# Reshaping a nanobody against a SnoaL-like protein

The target is a bacterial SnoaL-like domain-containing protein, possibly just one domain of it.

Target sequence: MTPFDDPQAELAWMFLQSLCEGGDLDEGFALLSNDFTYWSIVTRTELDKKTFRRAVERRKQVFEVNIELIRCVNEGETVVVEGHCDGVSADRTRYDSPFVCIFETRDGMIISLREYSDTQSLAEVYPVACATPGRC

Starting nanobody: QVQLVESGGGLVQAGGSLRLSCTASGRISEILLYAWFRQAPGKEREFLATVFVSSDRKYYMDSVKGRFTISRDKGKNTVYLQMDSLKPEDTAVYYCTATISSDDYEYYWGQGTQVTVSS

Predicted starting complex, target first:
């Protein structure tokens, strides 16, 4: 099920959902090119596909998240997704952050993702990761 | 370690329909998704549609959405592309692909089947 008419917005949202609670990481990562790169405002560090997967797995060990779509805009093979992310850590601390993700796509695959989110909200649930680049 | 064989291509008039089949063999239990691509003479390869094996979720490019349908026979190792309302612009070699879970996701391609749509 997709709220989008645009297939590249649909691709981006499917990928983001795969990272959330109940998502299938193998299916999600199959949508990424092998030379995929990830960048985040939190760490300001670029990760390759394998390193990004390990970072997602570590985050899921600390807390799970769910996302809501606010809006999506795309032009050609560039997709911008605005959404809202929430989660609760094991000690019941709540993570609550708006986000913007900028995707580049090619041939039905995602080749890069740049993520902008609230770094202070993340520090409240996962302070060690936010203080150490590449730890997220 | 995965072989994909496409069939069902041929000559059809504009407005007609064709159904392509793709049969997989080898490490089929490890396949995460199947996809269809096409390549017209002198153009780059174009992604068309994907189906996920576990979830059965489907995804289509705008150029074919509403006209083409990807599906699987869950009891068999076969994926289909039903192509309706064909246009001369759909003339191309159509390729089936499969993606396998491993350390570095592996992508396998069939040899292709020709579809020609006459006006």
């Amino acid at each position: 099920m997709t709220p989008f008419d645009d297939p590249q917005a649909e691709l981006a949202w499917m990928f983001l959902q795969s990272l959330c609670e109940g998502g299938d990481l193998d299916e999600g990562f199959a949508l990424l090119s092998n030379d995929f790169t990830y960048w985040s405002i939190v760490t300001r560090t670029e990760l390759d596909k394998k390193t990004f997967r390990r970072a997602v797995e570590r985050r899921k060990q600390v807390f799970e998240v769910n996302i809501e779509l606010i809006r999506c805009v795309n032009e050609g093979e560039t997709v911008v997704v605005e959404g809202h992310c929430d989660g609760v850590s094991a000690d019941r601390t709540r993570y609550d952050s708006p986000f913007v993700c900028i995707f580049e796509t090619r041939d039905g695959m995602i080749i890069s993702l740049r993520e902008y989110s609230d770094t202070q909200s993340l520090a409240e649930v996962y302070p060690v990761a936010c203080a150490t680049p590449g730890r997220c | 370690q995965v072989q994909l064989v496409e069939s069902g291509g041929g000559l059809v008039q504009a407005g007609g329909s064709l159904r392509l089949s793709c049969t997989a063999s080898g490490r089929i239990s490890e396949i995460l998704l199947y996809a269809w691509f096409r390549q017209a003479p002198g153009k780059e390869r174009e992604f068309l549609a994907t189906v996920f094996v576990s979830s059965d979720r489907k995804y289509y490019m705008d150029s074919v959405k509403g006209r083409f349908t990807i599906s699987r026979d869950k009891g068999k190792n076969t994926v289909y592309l039903q192509m309706d309302s064909l246009k001369p612009e759909d003339t191309a070699v159509y390729y089936c692909t499969a993606t396998i879970s491993s350390d570095d996701y592996e992508y396998y391609w069939g040899q292709g089947t020709q579809v020609t749509v006459s006006s």

The site spans a helix bearing target Pro7, Glu10, Leu11 and Met14, an acidic stretch at Asp24, Asp26 and Glu27, and basic Lys49, Lys50 and Arg53. Numbering is sequential along each chain, without an antibody scheme.

All structures and binding effects here are computed, not measured. Each round swaps nanobody residues in the reference, the best design so far.

## Round 1: p.Leu32Ile/p.Ser101Leu

CDR1 Leu32 rests against target Asp26, which CDR3 Ser101 only grazes. The pair comes out far ahead in the prediction and becomes the reference.

Ile32 reaches both Asp26 and Glu27, Leu101 covers Asp26, and nanobody Ser54 and Tyr105 gain hydrogen bonds. Closer packing along the acidic side chains probably helps, though neither swap can claim sole credit.

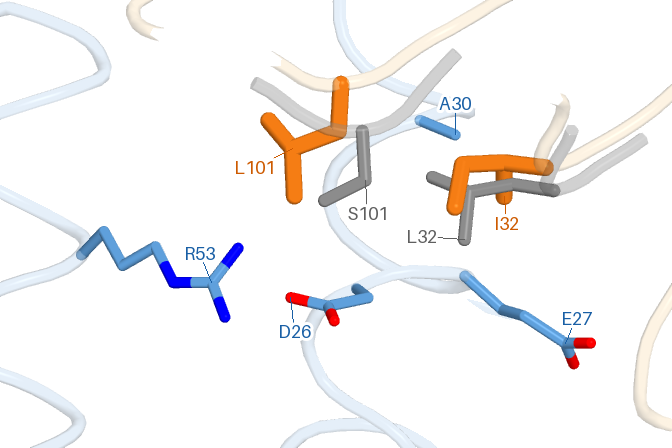
p.Leu32Ile/p.Ser101Leu near target Asp26 and Glu27, with old side chains gray, new ones orange and target residues blue. The close-ups each come from a single predicted structure, whose polar contacts are dashed; a bond that most other predictions lack is treated as absent in the text.

## Round 2: p.Ser54Thr/p.Tyr59Ile/p.Tyr105Leu

In CDR2, Ser54 makes a backbone hydrogen bond to target Glu27, and Tyr59 lies across Pro7, Glu10, Leu11 and Met14. CDR3 Tyr105 contacts Phe29, Ala30 and Lys49 and hydrogen-bonds to Asp26, Asn34 and Arg53. The modelled interaction gets weaker, so the reference stays.

Thr54 loses its bond, Ile59 keeps only Leu11 and Met14, and Leu105 only Ala30 and Asn34. Aliphatic side chains probably cannot match the tyrosines' reach and polar tips.

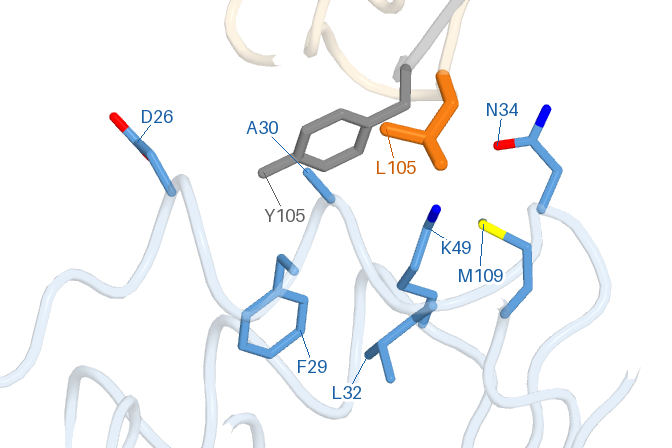
p.Tyr105Leu among target Phe29, Ala30, Asn34 and Lys49.

## Round 3: p.Ser54Lys

CDR2 Ser54 meets the target through its backbone bond to Glu27. The lysine variant is predicted to bind more tightly and is carried forward.

Lys54 forms a salt bridge with target Asp24. Its length and positive charge apparently exploit an acid that serine does not reach.

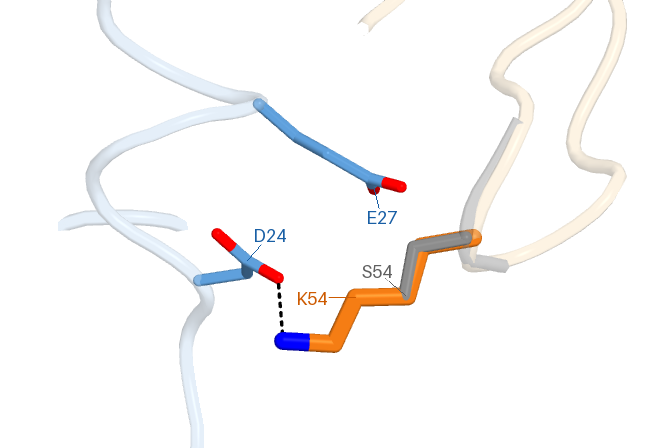
p.Ser54Lys beside target Asp24 and Glu27.

## Round 4: p.Asp103Leu/p.Asp104Gly

In CDR3, Asp103 brushes target Lys50, while Asp104 forms a salt bridge with it. These swaps are expected to reduce affinity and are dropped.

Neither replacement holds a steady contact. Losing the negative charge opposite Lys50 is the likeliest cost, although glycine may also loosen the loop.

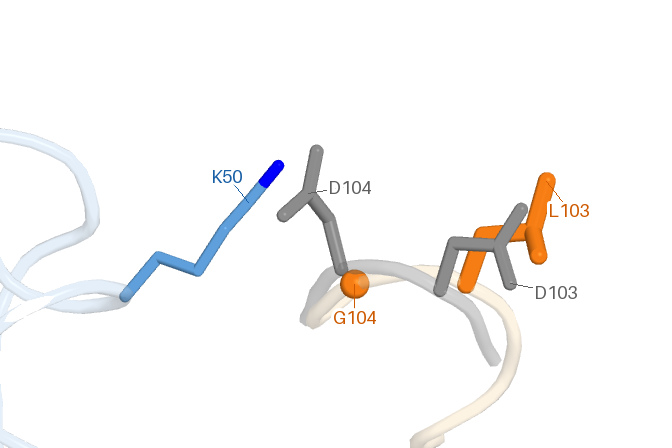
p.Asp103Leu/p.Asp104Gly near target Lys50.

## Round 5: p.Phe52Pro/p.Ser55Thr/p.Tyr105Asp

CDR2 Phe52 lies against target Glu27 and Leu31, Ser55 hydrogen-bonds to Glu27 through backbone and side chain, and CDR3 Tyr105 covers Phe29, Ala30 and Lys49. This design comes out behind in the prediction and is set aside.

Thr55 preserves the bonds, but Pro52 loses Leu31. Asp105 trades its packing for a salt bridge to Lys49, while nanobody Asp104 loses its bridge to Lys50. The new charge pair seemingly cannot offset these losses.

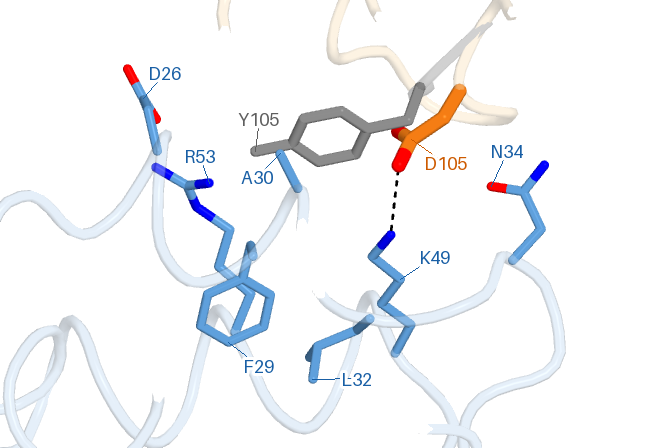
p.Tyr105Asp near target Phe29, Ala30, Lys49 and Arg53.

## Round 6: p.Ile32Met/p.Leu33Phe/p.Tyr59Glu

CDR1 Ile32 contacts target Asp26 and Glu27, Leu33 skims Ala30, and CDR2 Tyr59 covers Glu10, Leu11 and Met14. The modelled interaction gets much weaker, leaving the reference unchanged.

The complex has no reliable arrangement from which to read contacts. A glutamate facing greasy residues and acidic Glu10 is a plausible culprit, but the CDR1 swaps may contribute.

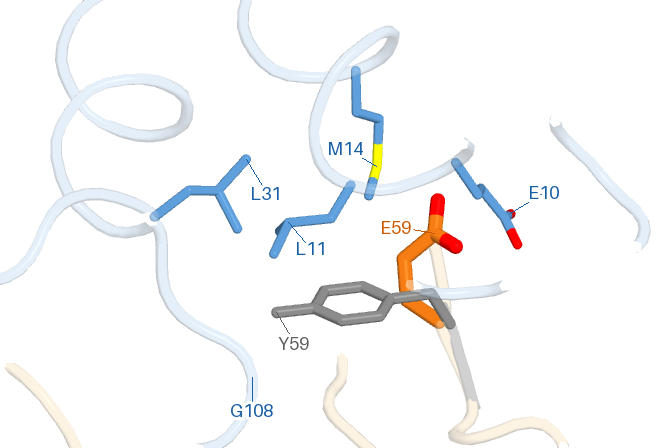
p.Tyr59Glu laid onto the earlier pose, near target Glu10, Leu11 and Met14.

## Round 7: p.Ser55Tyr

CDR2 Ser55 holds target Glu27 with backbone and side-chain hydrogen bonds. With tyrosine, the nanobody is predicted to bind far more weakly, and serine stays.

The prediction settles on no trustworthy pose. The ring is probably too bulky for a spot where a small hydroxyl side chain meets the carboxylate.

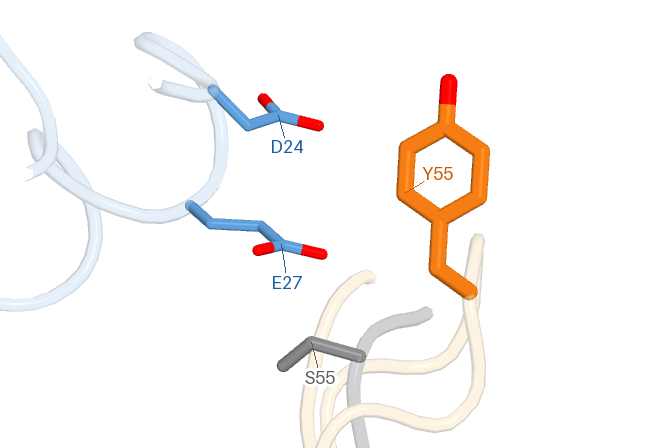
p.Ser55Tyr near target Asp24 and Glu27.

## Round 8: p.Ile32Asn/p.Phe52Ser/p.Ser55Arg

CDR1 Ile32 and CDR2 Phe52 and Ser55 all converge on target Glu27, with Ile32 also touching Asp26 and Phe52 touching Leu31. The trio falls far behind in the prediction and is discarded.

The nanobody shifts, Asn32 and Ser52 lack steady contacts, Arg55 only grazes Asp24, and the Lys54 salt bridge disappears. Positive charge apparently cannot replace a close fit around Glu27.

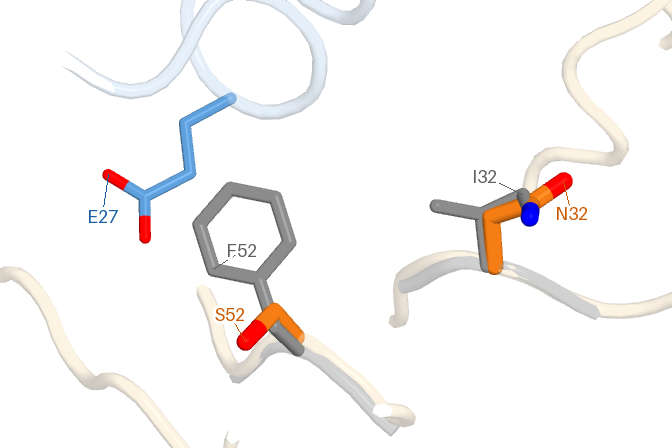
p.Ile32Asn/p.Phe52Ser near target Glu27, with the old binder laid onto the new pose.

## Round 9: p.Ser55Gly/p.Leu101Asp

CDR2 Ser55 bonds to target Glu27, and CDR3 Leu101 leans on Asp26. A large reduction in affinity is expected, so neither swap is kept.

Gly55 loses the hydrogen bonds, and Asp101 puts a negative charge beside Asp26. Lost bonding and added repulsion could both matter.

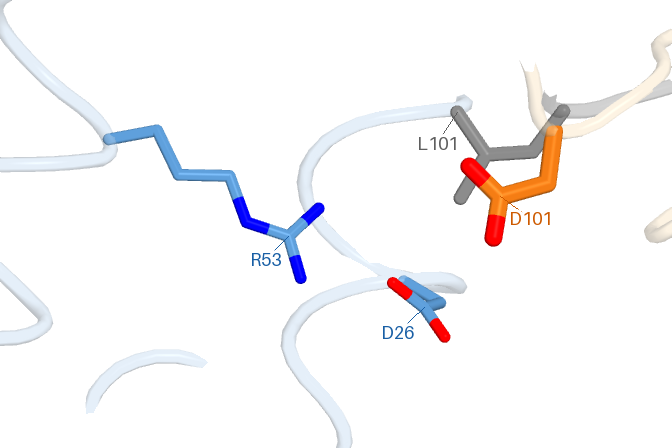
p.Leu101Asp near target Asp26 and Arg53.

## Round 10: p.Thr99Ile

CDR3 Thr99 has no steady target contact. Predicted binding is about the same with isoleucine, and the reference stands.

Ile99 reaches target Met109, but this added hydrophobic contact seems to contribute little.

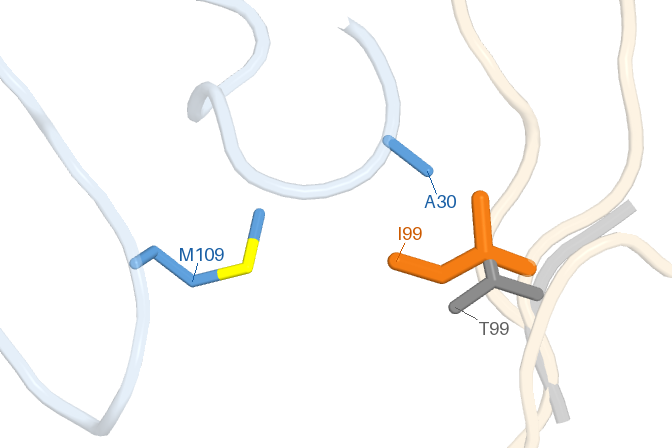
p.Thr99Ile near target Ala30 and Met109.

## Round 11: p.Phe52His/p.Tyr107Leu

CDR2 Phe52 touches target Glu27 and Leu31, while CDR3 Tyr107 rests on Asn34 and Met109. The modelled interaction weakens sharply, and the pair is dropped.

His52 keeps the same partners, but Leu107 loses its own, and nanobody Tyr105 gives up hydrogen bonds to Asp26 and Asn34. Tyr107 may help position CDR3, though histidine's greater polarity could also cost something.

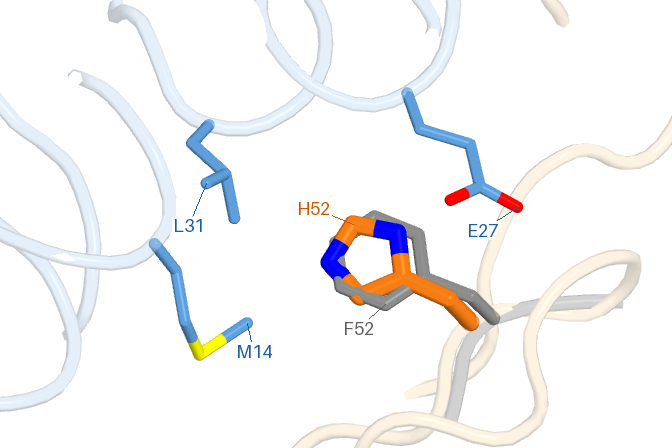
p.Phe52His among target Met14, Glu27 and Leu31.

## Round 12: p.Glu30Ser

CDR1 Glu30 makes no lasting contact with the target. The swap comes out level in the prediction and is not adopted.

Ser30 makes none either, consistent with a position outside the interface.

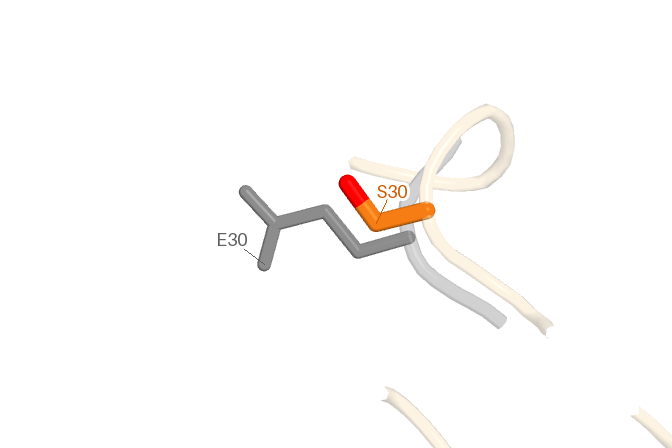
p.Glu30Ser, with no target residue close enough to draw.

## Round 13: p.Tyr59Thr

CDR2 Tyr59 spans target Glu10, Leu11 and Met14. Threonine is expected to reduce affinity greatly, so tyrosine remains.

Thr59 reaches only Met14. Framework Phe47 also loses target Asp107, and framework Glu44 nears the like charge of target Glu77. This lone swap suggests that the broad ring helps seat the nanobody on the helix.

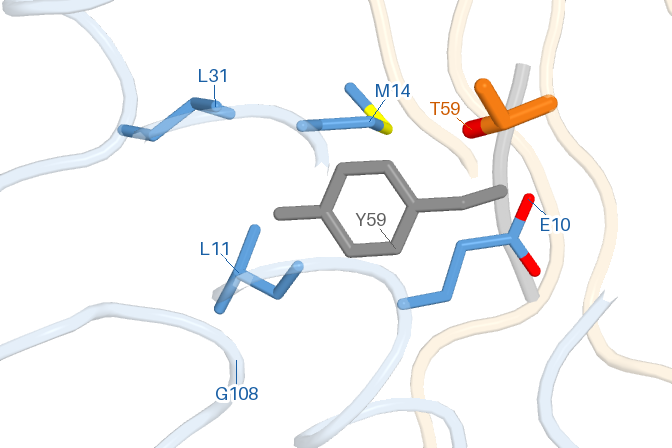
p.Tyr59Thr beside target Glu10, Leu11 and Met14.

## Round 14: p.Ile32Leu/p.Arg57Asn

CDR1 Ile32 contacts target Asp26 and Glu27, and CDR2 Arg57 lies along Met14. The variant is predicted to bind more weakly and is not retained.

Leu32 loses Glu27, and the shorter Asn57 scarcely reaches Met14. Reduced packing at either place could explain the decline.

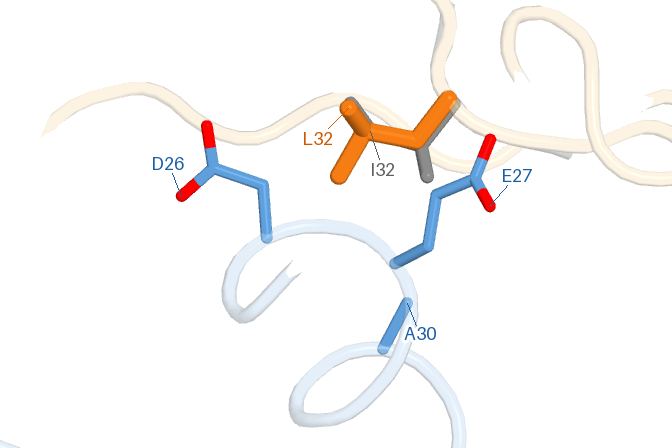
p.Ile32Leu near target Asp26, Glu27 and Ala30.

## Round 15: p.Asp56Gly/p.Thr99Ile/p.Ser102Leu

CDR2 Asp56 and CDR3 Thr99 and Ser102 all lack steady target contacts. Together the swaps make the modelled interaction stronger, giving a new reference.

Ile99 just brushes target Ala30, and the others remain out of steady contact, so contacts do not explain the gain. Since p.Thr99Ile alone was neutral, the other swaps or the combination presumably matter, perhaps through loop shape or less negative charge.

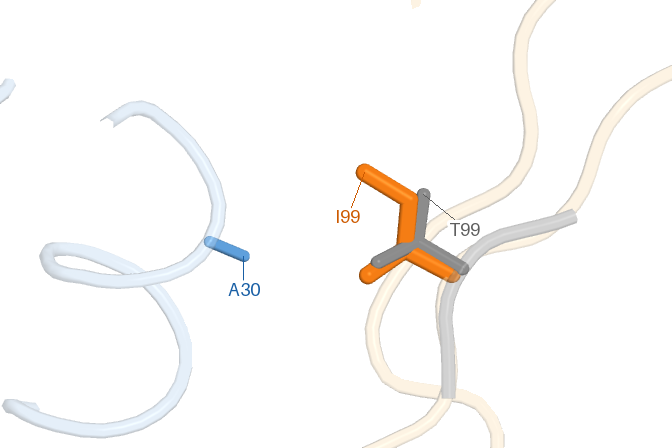
p.Thr99Ile near target Ala30.

## The resulting nanobody

The best design carries p.Leu32Ile/p.Ser54Lys/p.Asp56Gly/p.Thr99Ile/p.Ser101Leu/p.Ser102Leu. It comes out far ahead of the start in the prediction, with a confidently modelled interface.

Final sequence: QVQLVESGGGLVQAGGSLRLSCTASGRISEIILYAWFRQAPGKEREFLATVFVKSGRKYYMDSVKGRFTISRDKGKNTVYLQMDSLKPEDTAVYYCTAIILLDDYEYYWGQGTQVTVSS

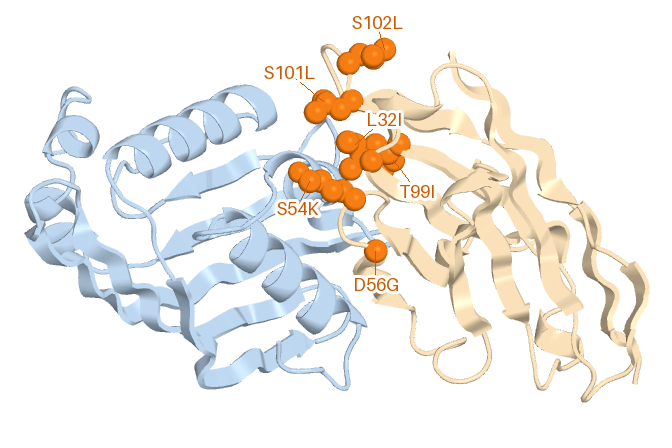
The final complex, with the target pale blue, the nanobody pale orange and side chains that differ from the start as orange spheres.

## What this target wants from a binder

Around target Asp26 and Glu27, the predictions favor hydrophobic packing from nanobody Ile32, Phe52 and Leu101, with a small hydrogen-bonding side chain at 55. They favor opposite charges on the flanks: nanobody Lys54 for target Asp24, and nanobody Asp104 for target Lys50.

The favored designs also keep broad aromatic side chains: Tyr59 over target Leu11 and Met14, Tyr105 across Phe29, Ala30 and Lys49, and Tyr107 against Asn34 and Met109. Of these, only Tyr59 is tested alone.

The predictions argue against bulk at 55 and a small side chain at 59. Less directly, from combined swaps, they discourage shrinking the other aromatics, removing the acid at 104, or placing acids at 59 and 101, where the target already presents negative charge.